# Substitutions in a minibinder for a bacterial nucleotidyltransferase domain protein

The target, a bacterial nucleotidyltransferase domain-containing protein or one domain of it: MPRAATPLGEKDFLRGPDSSVPRGSVPIEDVYRQIAEFAREAGARRVILFGSRARGTNRPKSDIDLAIEGCPDFYALYDRLQDELWSLLELDIVNLDGHVSDELRREIARDGKVLYESEDA

The starting binder, 68 residues long: SPAKAYAIITYELKIQLLEEFPERREEIEEYVEKVLKEAKKKFPKGPAREVFRFMKRELKKLLRELKQ

Computed backbone of the complex, before any changes:
Amino acid sequence: MPRAATPLGEKDFLRGPDSSVPRGSVPIEDVYRQIAEFAREAGARRVILFGSRARGTNRPKSDIDLAIEGCPDFYALYDRLQDELWSLLELDIVNLDGHVSDELRREIARDGKVLYESEDA
Amino acid sequence: SPAKAYAIITYELKIQLLEEFPERREEIEEYVEKVLKEAKKKFPKGPAREVFRFMKRELKKLLRELKQ
Repeated sequence: MPRAATPLGEKDFLRGPDSSVPRGSVPIEDVYRQIAEFAREAGARRVILFGSRARGTNRPKSDIDLAIEGCPDFYALYDRLQDELWSLLELDIVNLDGHVSDELRREIARDGKVLYESEDA
Repeated sequence: SPAKAYAIITYELKIQLLEEFPERREEIEEYVEKVLKEAKKKFPKGPAREVFRFMKRELKKLLRELKQ
């Protein structure tokens, strides 16, 4: 997995429309990097991509399926992902510390790709 | 400035929609203009984070409609 990128700060929102406006969409790999940085800042132990994107069977508009483990304040991270991630894709977010079926846990273990893991583990 | 923040946010979010639905360009641009007008009423002075949150929420509604 690529290492977490520097999170988007307020300066990233202020690229003006004059001659300096960047052209192009945000690549999915930059979105994963942002997810990892939000997770690091939240103190999560691990964030795992699963589902079709992890299997490589996704369509361009497929949801981003995330499993989060060991996050001290899961709902704060959840809200930040929903509100501040630079993507319009839907996020399907599972808290592995909560009530998750054995079948879903096996799917995540089978297909999952770690986007972020804390070094303190 | 607020005007600069609106331009950046509008451009970045619009491009993501246009990349996914290039054949729906006119509908997307019309909706983005509507959302931009509403955002300027609600957050005339920013800050950029609140403008982004508002516009993202509204444009995700359009995205869900386009997927149907």

The site centres on target residues 80 to 90, where a helix bearing acidic D83 and E84 runs into a loop with hydrophobic W86 and L88. The target's R23 and K61 lie in nearby loops, and the binder faces this surface with helices 1 and 3. All structures and binding effects here are computed, not measured, and may be mistaken. Each trial is compared with the parent sequence, the best design up to that point.

1. What happens when binder helix 3 takes R49T and F52R? The pair is predicted to weaken binding. In the parent sequence, F52 rests against target E84 and W86, while R49 only grazes E84. The variant cannot be placed reliably, so its contacts are unknown. A charged arginine may be a poor substitute for a ring beside tryptophan, but either substitution could be responsible.

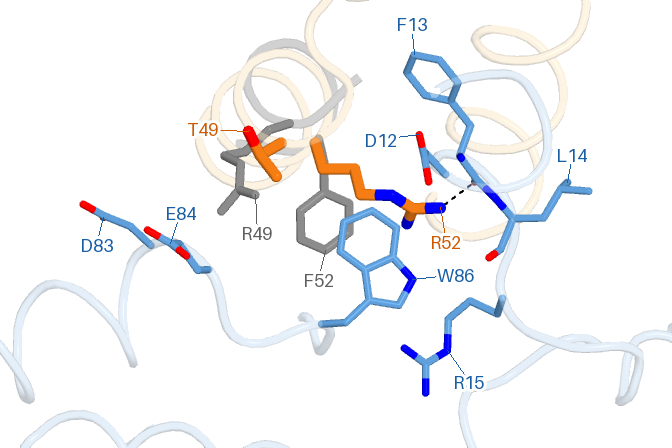
F52R and R49T near target F13, E84 and W86, with old side chains in gray, new ones in orange and target residues in blue. The close-ups each come from a single predicted structure, whose polar contacts are dashed; the discussion ignores those that don't recur across predictions.

2. How about A48L and F52T, on the same helix? Predicted binding is about the same. Neither alanine nor leucine at 48 makes a lasting contact, and T52 keeps target E84 but lets go of W86. The binder shifts, bringing its I8 to target W86, E12 to V26 and L13 to S87, which may make up for the missing ring. The parent sequence stays.

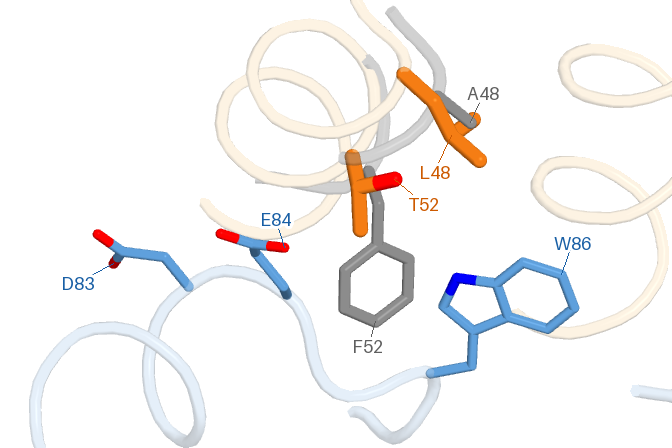
F52T and A48L beside target D83, E84 and W86, with the old binder laid onto the new pose.

3. What do E12V in helix 1 and L63F in helix 3 do together? They are predicted to stabilize the complex greatly. Where E12 skims target G24 and V26, V12 nestles against P22 and W86. F63 keeps the leucine's contact with target L88 and extends to L89. As the pose adjusts, binder I9 meets target L14, and binder Y11 and Q16 hydrogen-bond to the backbone of target G24 and W86, respectively. Both substitutions plausibly bury more nonpolar surface, though their shares cannot be separated. Both are carried into the new parent sequence.

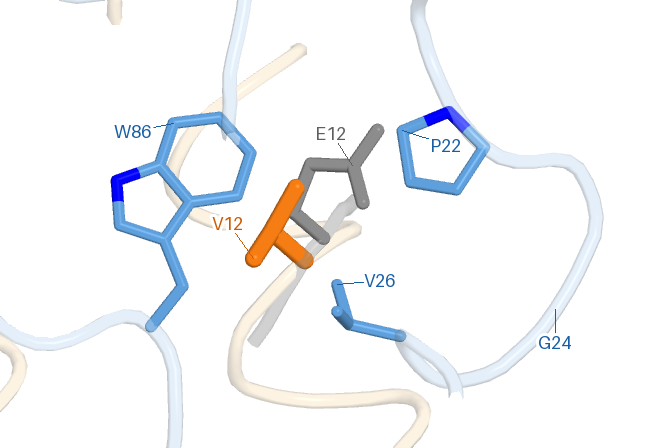
E12V among target P22, G24, V26 and W86.

4. How does this parent sequence respond to I8R in helix 1 with F52L? The combination is expected to hurt. R8 stays on target L14 but lacks the isoleucine's contact with V21. Binder F52 now lies among target F13, E84, L85 and W86, of which leucine reaches only E84 and W86. The smaller side chain may underfill that hollow, although the arginine could also contribute.

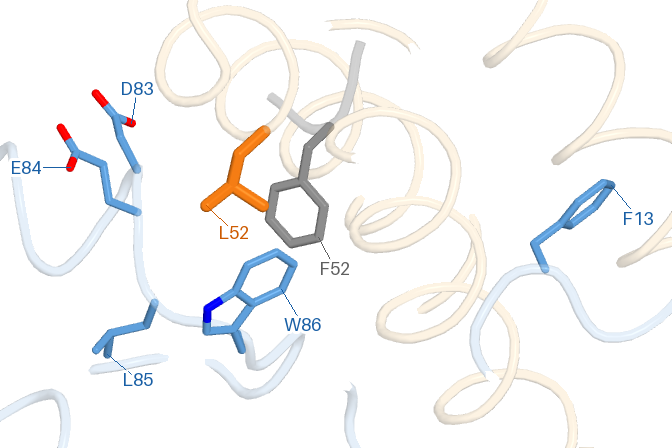
F52L with target F13, E84, L85 and W86.

5. Suppose helix 1 takes I15Y and helix 3 takes A48K: what follows? Binding is predicted to weaken sharply. Tyrosine touches target G24 just as isoleucine does. A48, however, sits against target E10 and L14 and uses its backbone to hydrogen-bond to E10, whereas K48 merely brushes F13. Binder Y11 also loses its bond to target G24. A long side chain at 48 may prevent the close approach that this pose allows alanine.

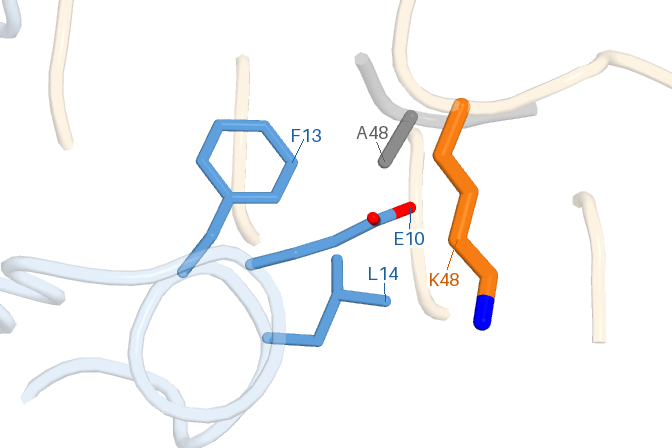
A48K near target E10, F13 and L14.

6. What of Q16K in helix 1, with P47R in the loop before helix 3? These are predicted to destabilize the complex severely. Q16 hydrogen-bonds to the backbone of target W86 and L88, while lysine lies against S25 and L88 without those bonds. P47 hardly reaches target E10, and R47 finds no steady partner. The lost bonds are a likely cost, though removing proline may also loosen the binder's loop.

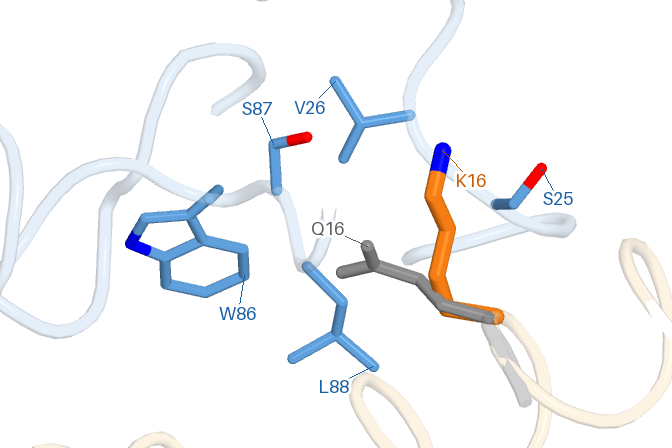
Q16K beside target S25, W86, S87 and L88.

7. Which way do Y11L and L13N, both in helix 1, move binding? They are expected to hurt a great deal. Y11 leans on target R23 and bonds to the backbone of G24, and leucine does neither. Binder L13 presses on target L88, which asparagine scarcely touches. A polar amide is probably a poor partner for that leucine, but the two losses come together.

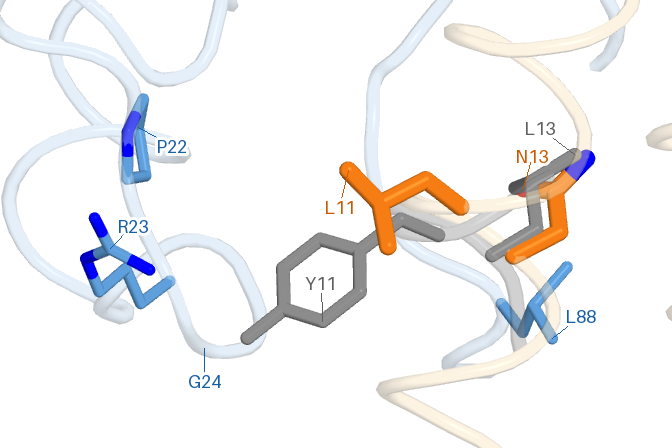
Y11L and L13N with target R23, G24 and L88.

8. What if A48H and K67Q alter opposite ends of helix 3? The predicted result is much weaker binding. H48 touches target P7 in place of the alanine's E10 and L14. K67 forms a salt bridge with target D63 and a hydrogen bond to the backbone of K61, while neutral glutamine only grazes K61. The helix seems to lose a foothold at each end.

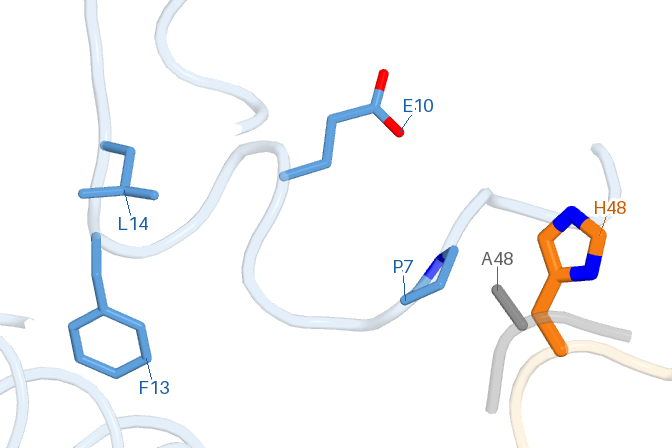
A48H near target P7, E10, F13 and L14.

9. Do L13V in helix 1 and R57K in helix 3 make a difference? They are predicted to destabilize the complex. The binder repositions, with residue 13 moving from target L88 to L14 and binder V12 leaving target P22 and W86 for L88. K57 keeps the arginine's charge but not its salt bridge to target D83. Each replacement is shorter, so reach may matter as well as chemical class.

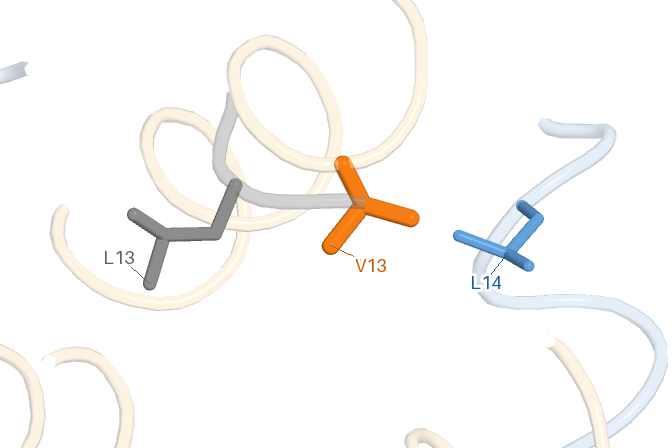
L13V beside target L14, with the old binder laid onto the new pose.

10. How does Q16E fare alongside F52L? The pair is expected to hurt. E16 remains well connected, hydrogen-bonding to target S87 and the backbone of L88 and L89, though not to W86 as glutamine does. L52 again misses target F13 and L85, and binder E20 loses its salt bridge to target K61. The echo of trial 4 casts suspicion on F52L without isolating it.

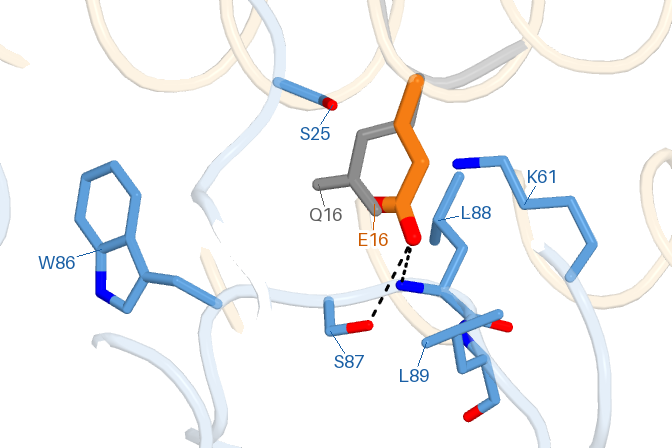
Q16E with target S25, S87, L88 and L89.

11. What comes of L13Q in helix 1 with R64G in helix 3? A large loss of stability is predicted for the complex. The pose changes, Q13 retains only a trace of the leucine's contact with target L88, and glycine gives up the arginine's salt bridge to target E90. Glycine also tends to loosen helices, which could add to the cost.

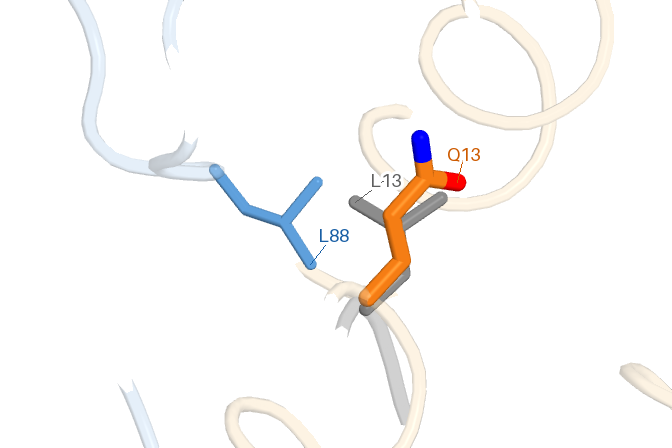
L13Q next to target L88.

12. And if Q16E is paired with R53E in helix 3? This is predicted to weaken binding. E16 still bonds to the target loop, at S87 and the backbone of L88. R53 lies along target D83 and E84 and forms a salt bridge with E84, whereas E53 puts a negative charge beside both acids. Repulsion is the simplest reading, though the helix 1 substitution may share in the effect.

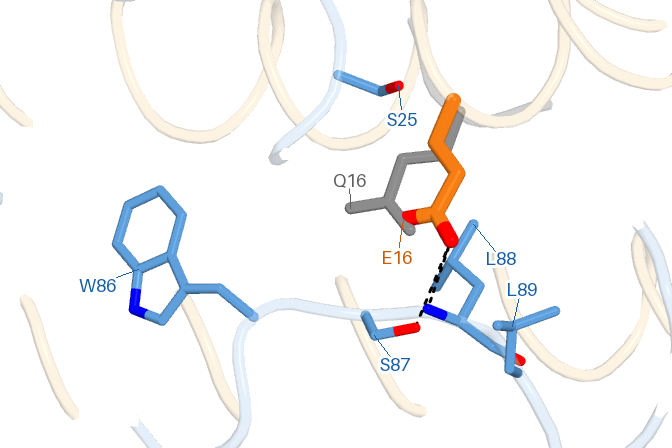
Q16E beside target S25, W86, S87 and L88.

13. What should we expect from L13I with K60E in helix 3? They are predicted to weaken binding greatly. In the parent sequence both positions touch target L88, and K60 also lies against target E90 and hydrogen-bonds to Q82 and the backbone of L89. No dependable pose emerges for the variant. Glutamate cannot donate hydrogen bonds as lysine does and might repel E90, while isoleucine's branching could alter the fit at 13.

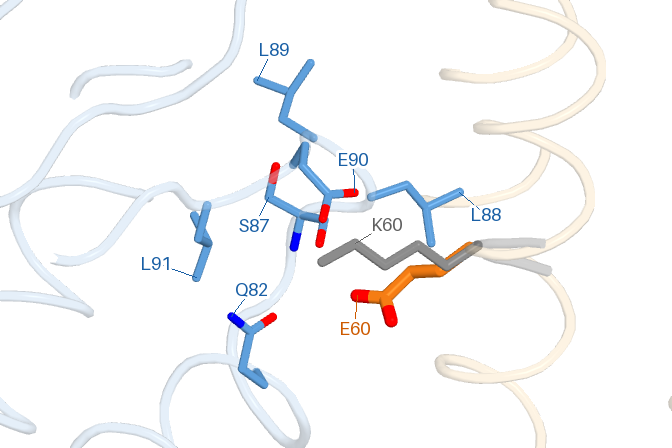
K60E near target Q82, L88, L89 and E90, with the variant laid onto the earlier design's pose.

14. How does helix 3 do with a pair of asparagines, F52N and K56N? They are expected to hurt badly. N52 loses all of the ring's contacts. K56 hydrogen-bonds to the backbone of target L81, Q82, L85 and S87, where the target helix ends, but N56, in a shifted pose, bonds only to the backbone of D83. The carbonyl oxygens at a helix end generally welcome a positive charge, and asparagine probably lacks the reach as well as the charge.

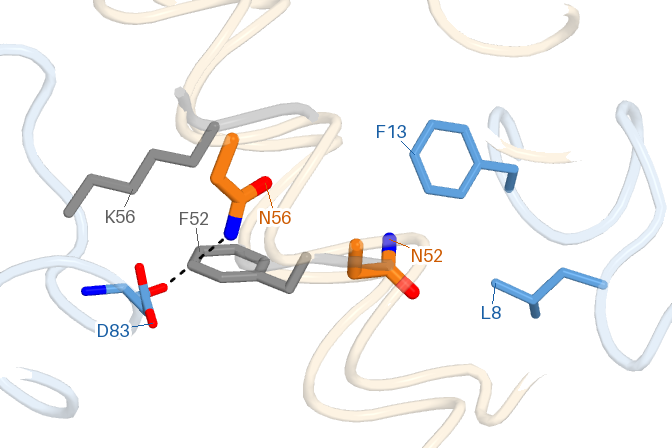
K56N and F52N with target L8, F13 and D83, the old binder laid onto the new pose.

15. What does I8R do in company with E20L, further along helix 1? Together they are predicted to strengthen binding. I8 touches target L14 and V21, while R8 lies along L14 and R15 and hydrogen-bonds to their backbone, as it does not in trial 4. L20 gives up the glutamate's salt bridge with target K61 but rests on both P60 and K61. Binder A5 and L59 also gain contact with target L14 and L88, respectively. The new bonds, the nonpolar contact or both may explain the gain, and both substitutions enter the parent sequence.

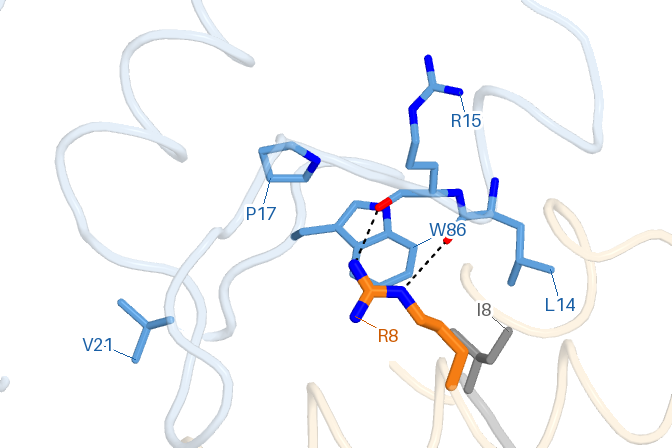
I8R near target L14, R15 and V21.

16. Where do E19F in helix 1 and F52S take this parent sequence? They are predicted to destabilize the complex. F19 still touches target S25 but cannot make the glutamate's hydrogen bonds to it. S52 has no steady contact where the ring meets target F13, E84, L85 and W86. The binder moves, and its R8 exchanges backbone bonds for a salt bridge with target E10, apparently too little to compensate.

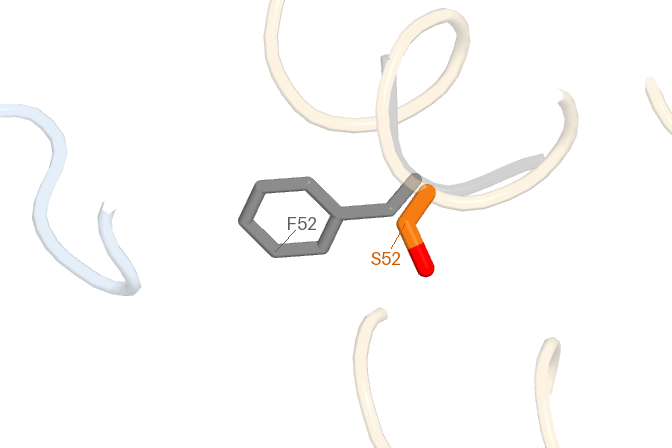
F52S, with the old binder laid onto the new pose and no target residue close enough to draw.

17. What is the effect of Q16L and L20W in helix 1? Much weaker binding is predicted. L16 touches target V26, W86, S87 and L88, but the glutamine's hydrogen bonds to S87 and L88 are gone. W20 keeps target K61 and trades P60 for L89, while binder L13 comes off target L88. Covering polar groups without bonding to them may be costly, and the bulky tryptophan may also disturb the fit.

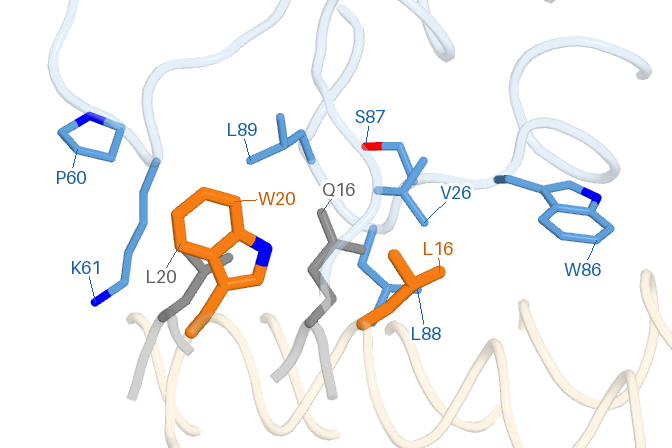
Q16L and L20W among target V26, P60, K61, S87, L88 and L89.

18. How do Y11F and Q16E compare with the parent sequence? Binding is predicted to be essentially unchanged, and neither is kept. Y11 only skims target R23 and G24 in this background, and phenylalanine is similarly peripheral. E16 reproduces the glutamine's hydrogen bonds to target S87 and the backbone of L88. This suggests that the accompanying substitutions account for the losses in trials 10 and 12, although the parent sequence differs there.

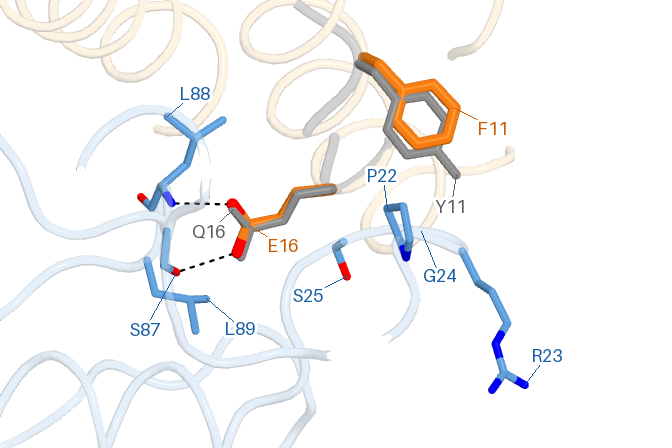
Q16E and Y11F with target R23, G24, S25, S87 and L88.

The best design is that of trial 15, which carries I8R, E12V, E20L and L63F. Its interface is modelled with confidence, and it is predicted to bind far better than the start.

Its sequence: SPAKAYARITYVLKIQLLELFPERREEIEEYVEKVLKEAKKKFPKGPAREVFRFMKRELKKLFRELKQ

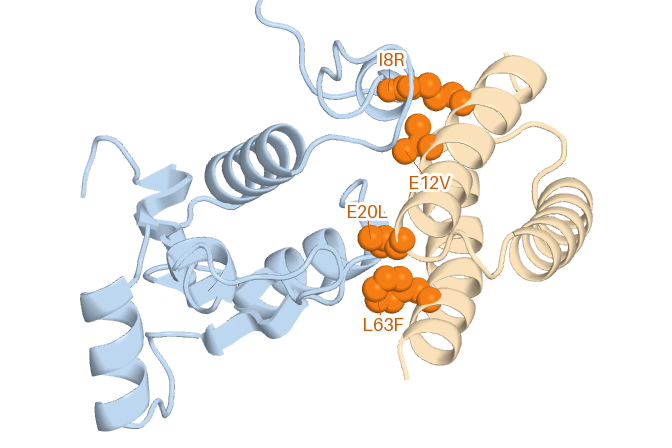
The whole final complex, with the target in pale blue, the binder in pale orange and the side chains from I8R, E12V, E20L and L63F as orange spheres.

So what does this target want from a binder? Because the substitutions come in pairs, each preference is an inference. The predictions favor nonpolar cover for the target's hydrophobic loop, with binder V12 on W86, L13 on L88 and F63 on L89. In the final pose they also favor phenylalanine at binder position 52, between target F13 and W86, and a small residue at 48, although the starting design tolerates threonine and leucine there together.

Around this core, the predictions favor long, positive side chains on binder helix 3: R53 and R57 for target D83 and E84, K56 and K60 for the target backbone, R64 for E90 and K67 for D63. On binder helix 1 they favor a hydrogen-bond acceptor at 16, either glutamine or glutamate, and arginine at 8 together with leucine at 20. The changes to avoid, by these predictions, are acids at binder positions 53 and 60, polar or shorter side chains at 13, lysine or leucine at 16, and any trimming of the basic side chains that reach the target from helix 3.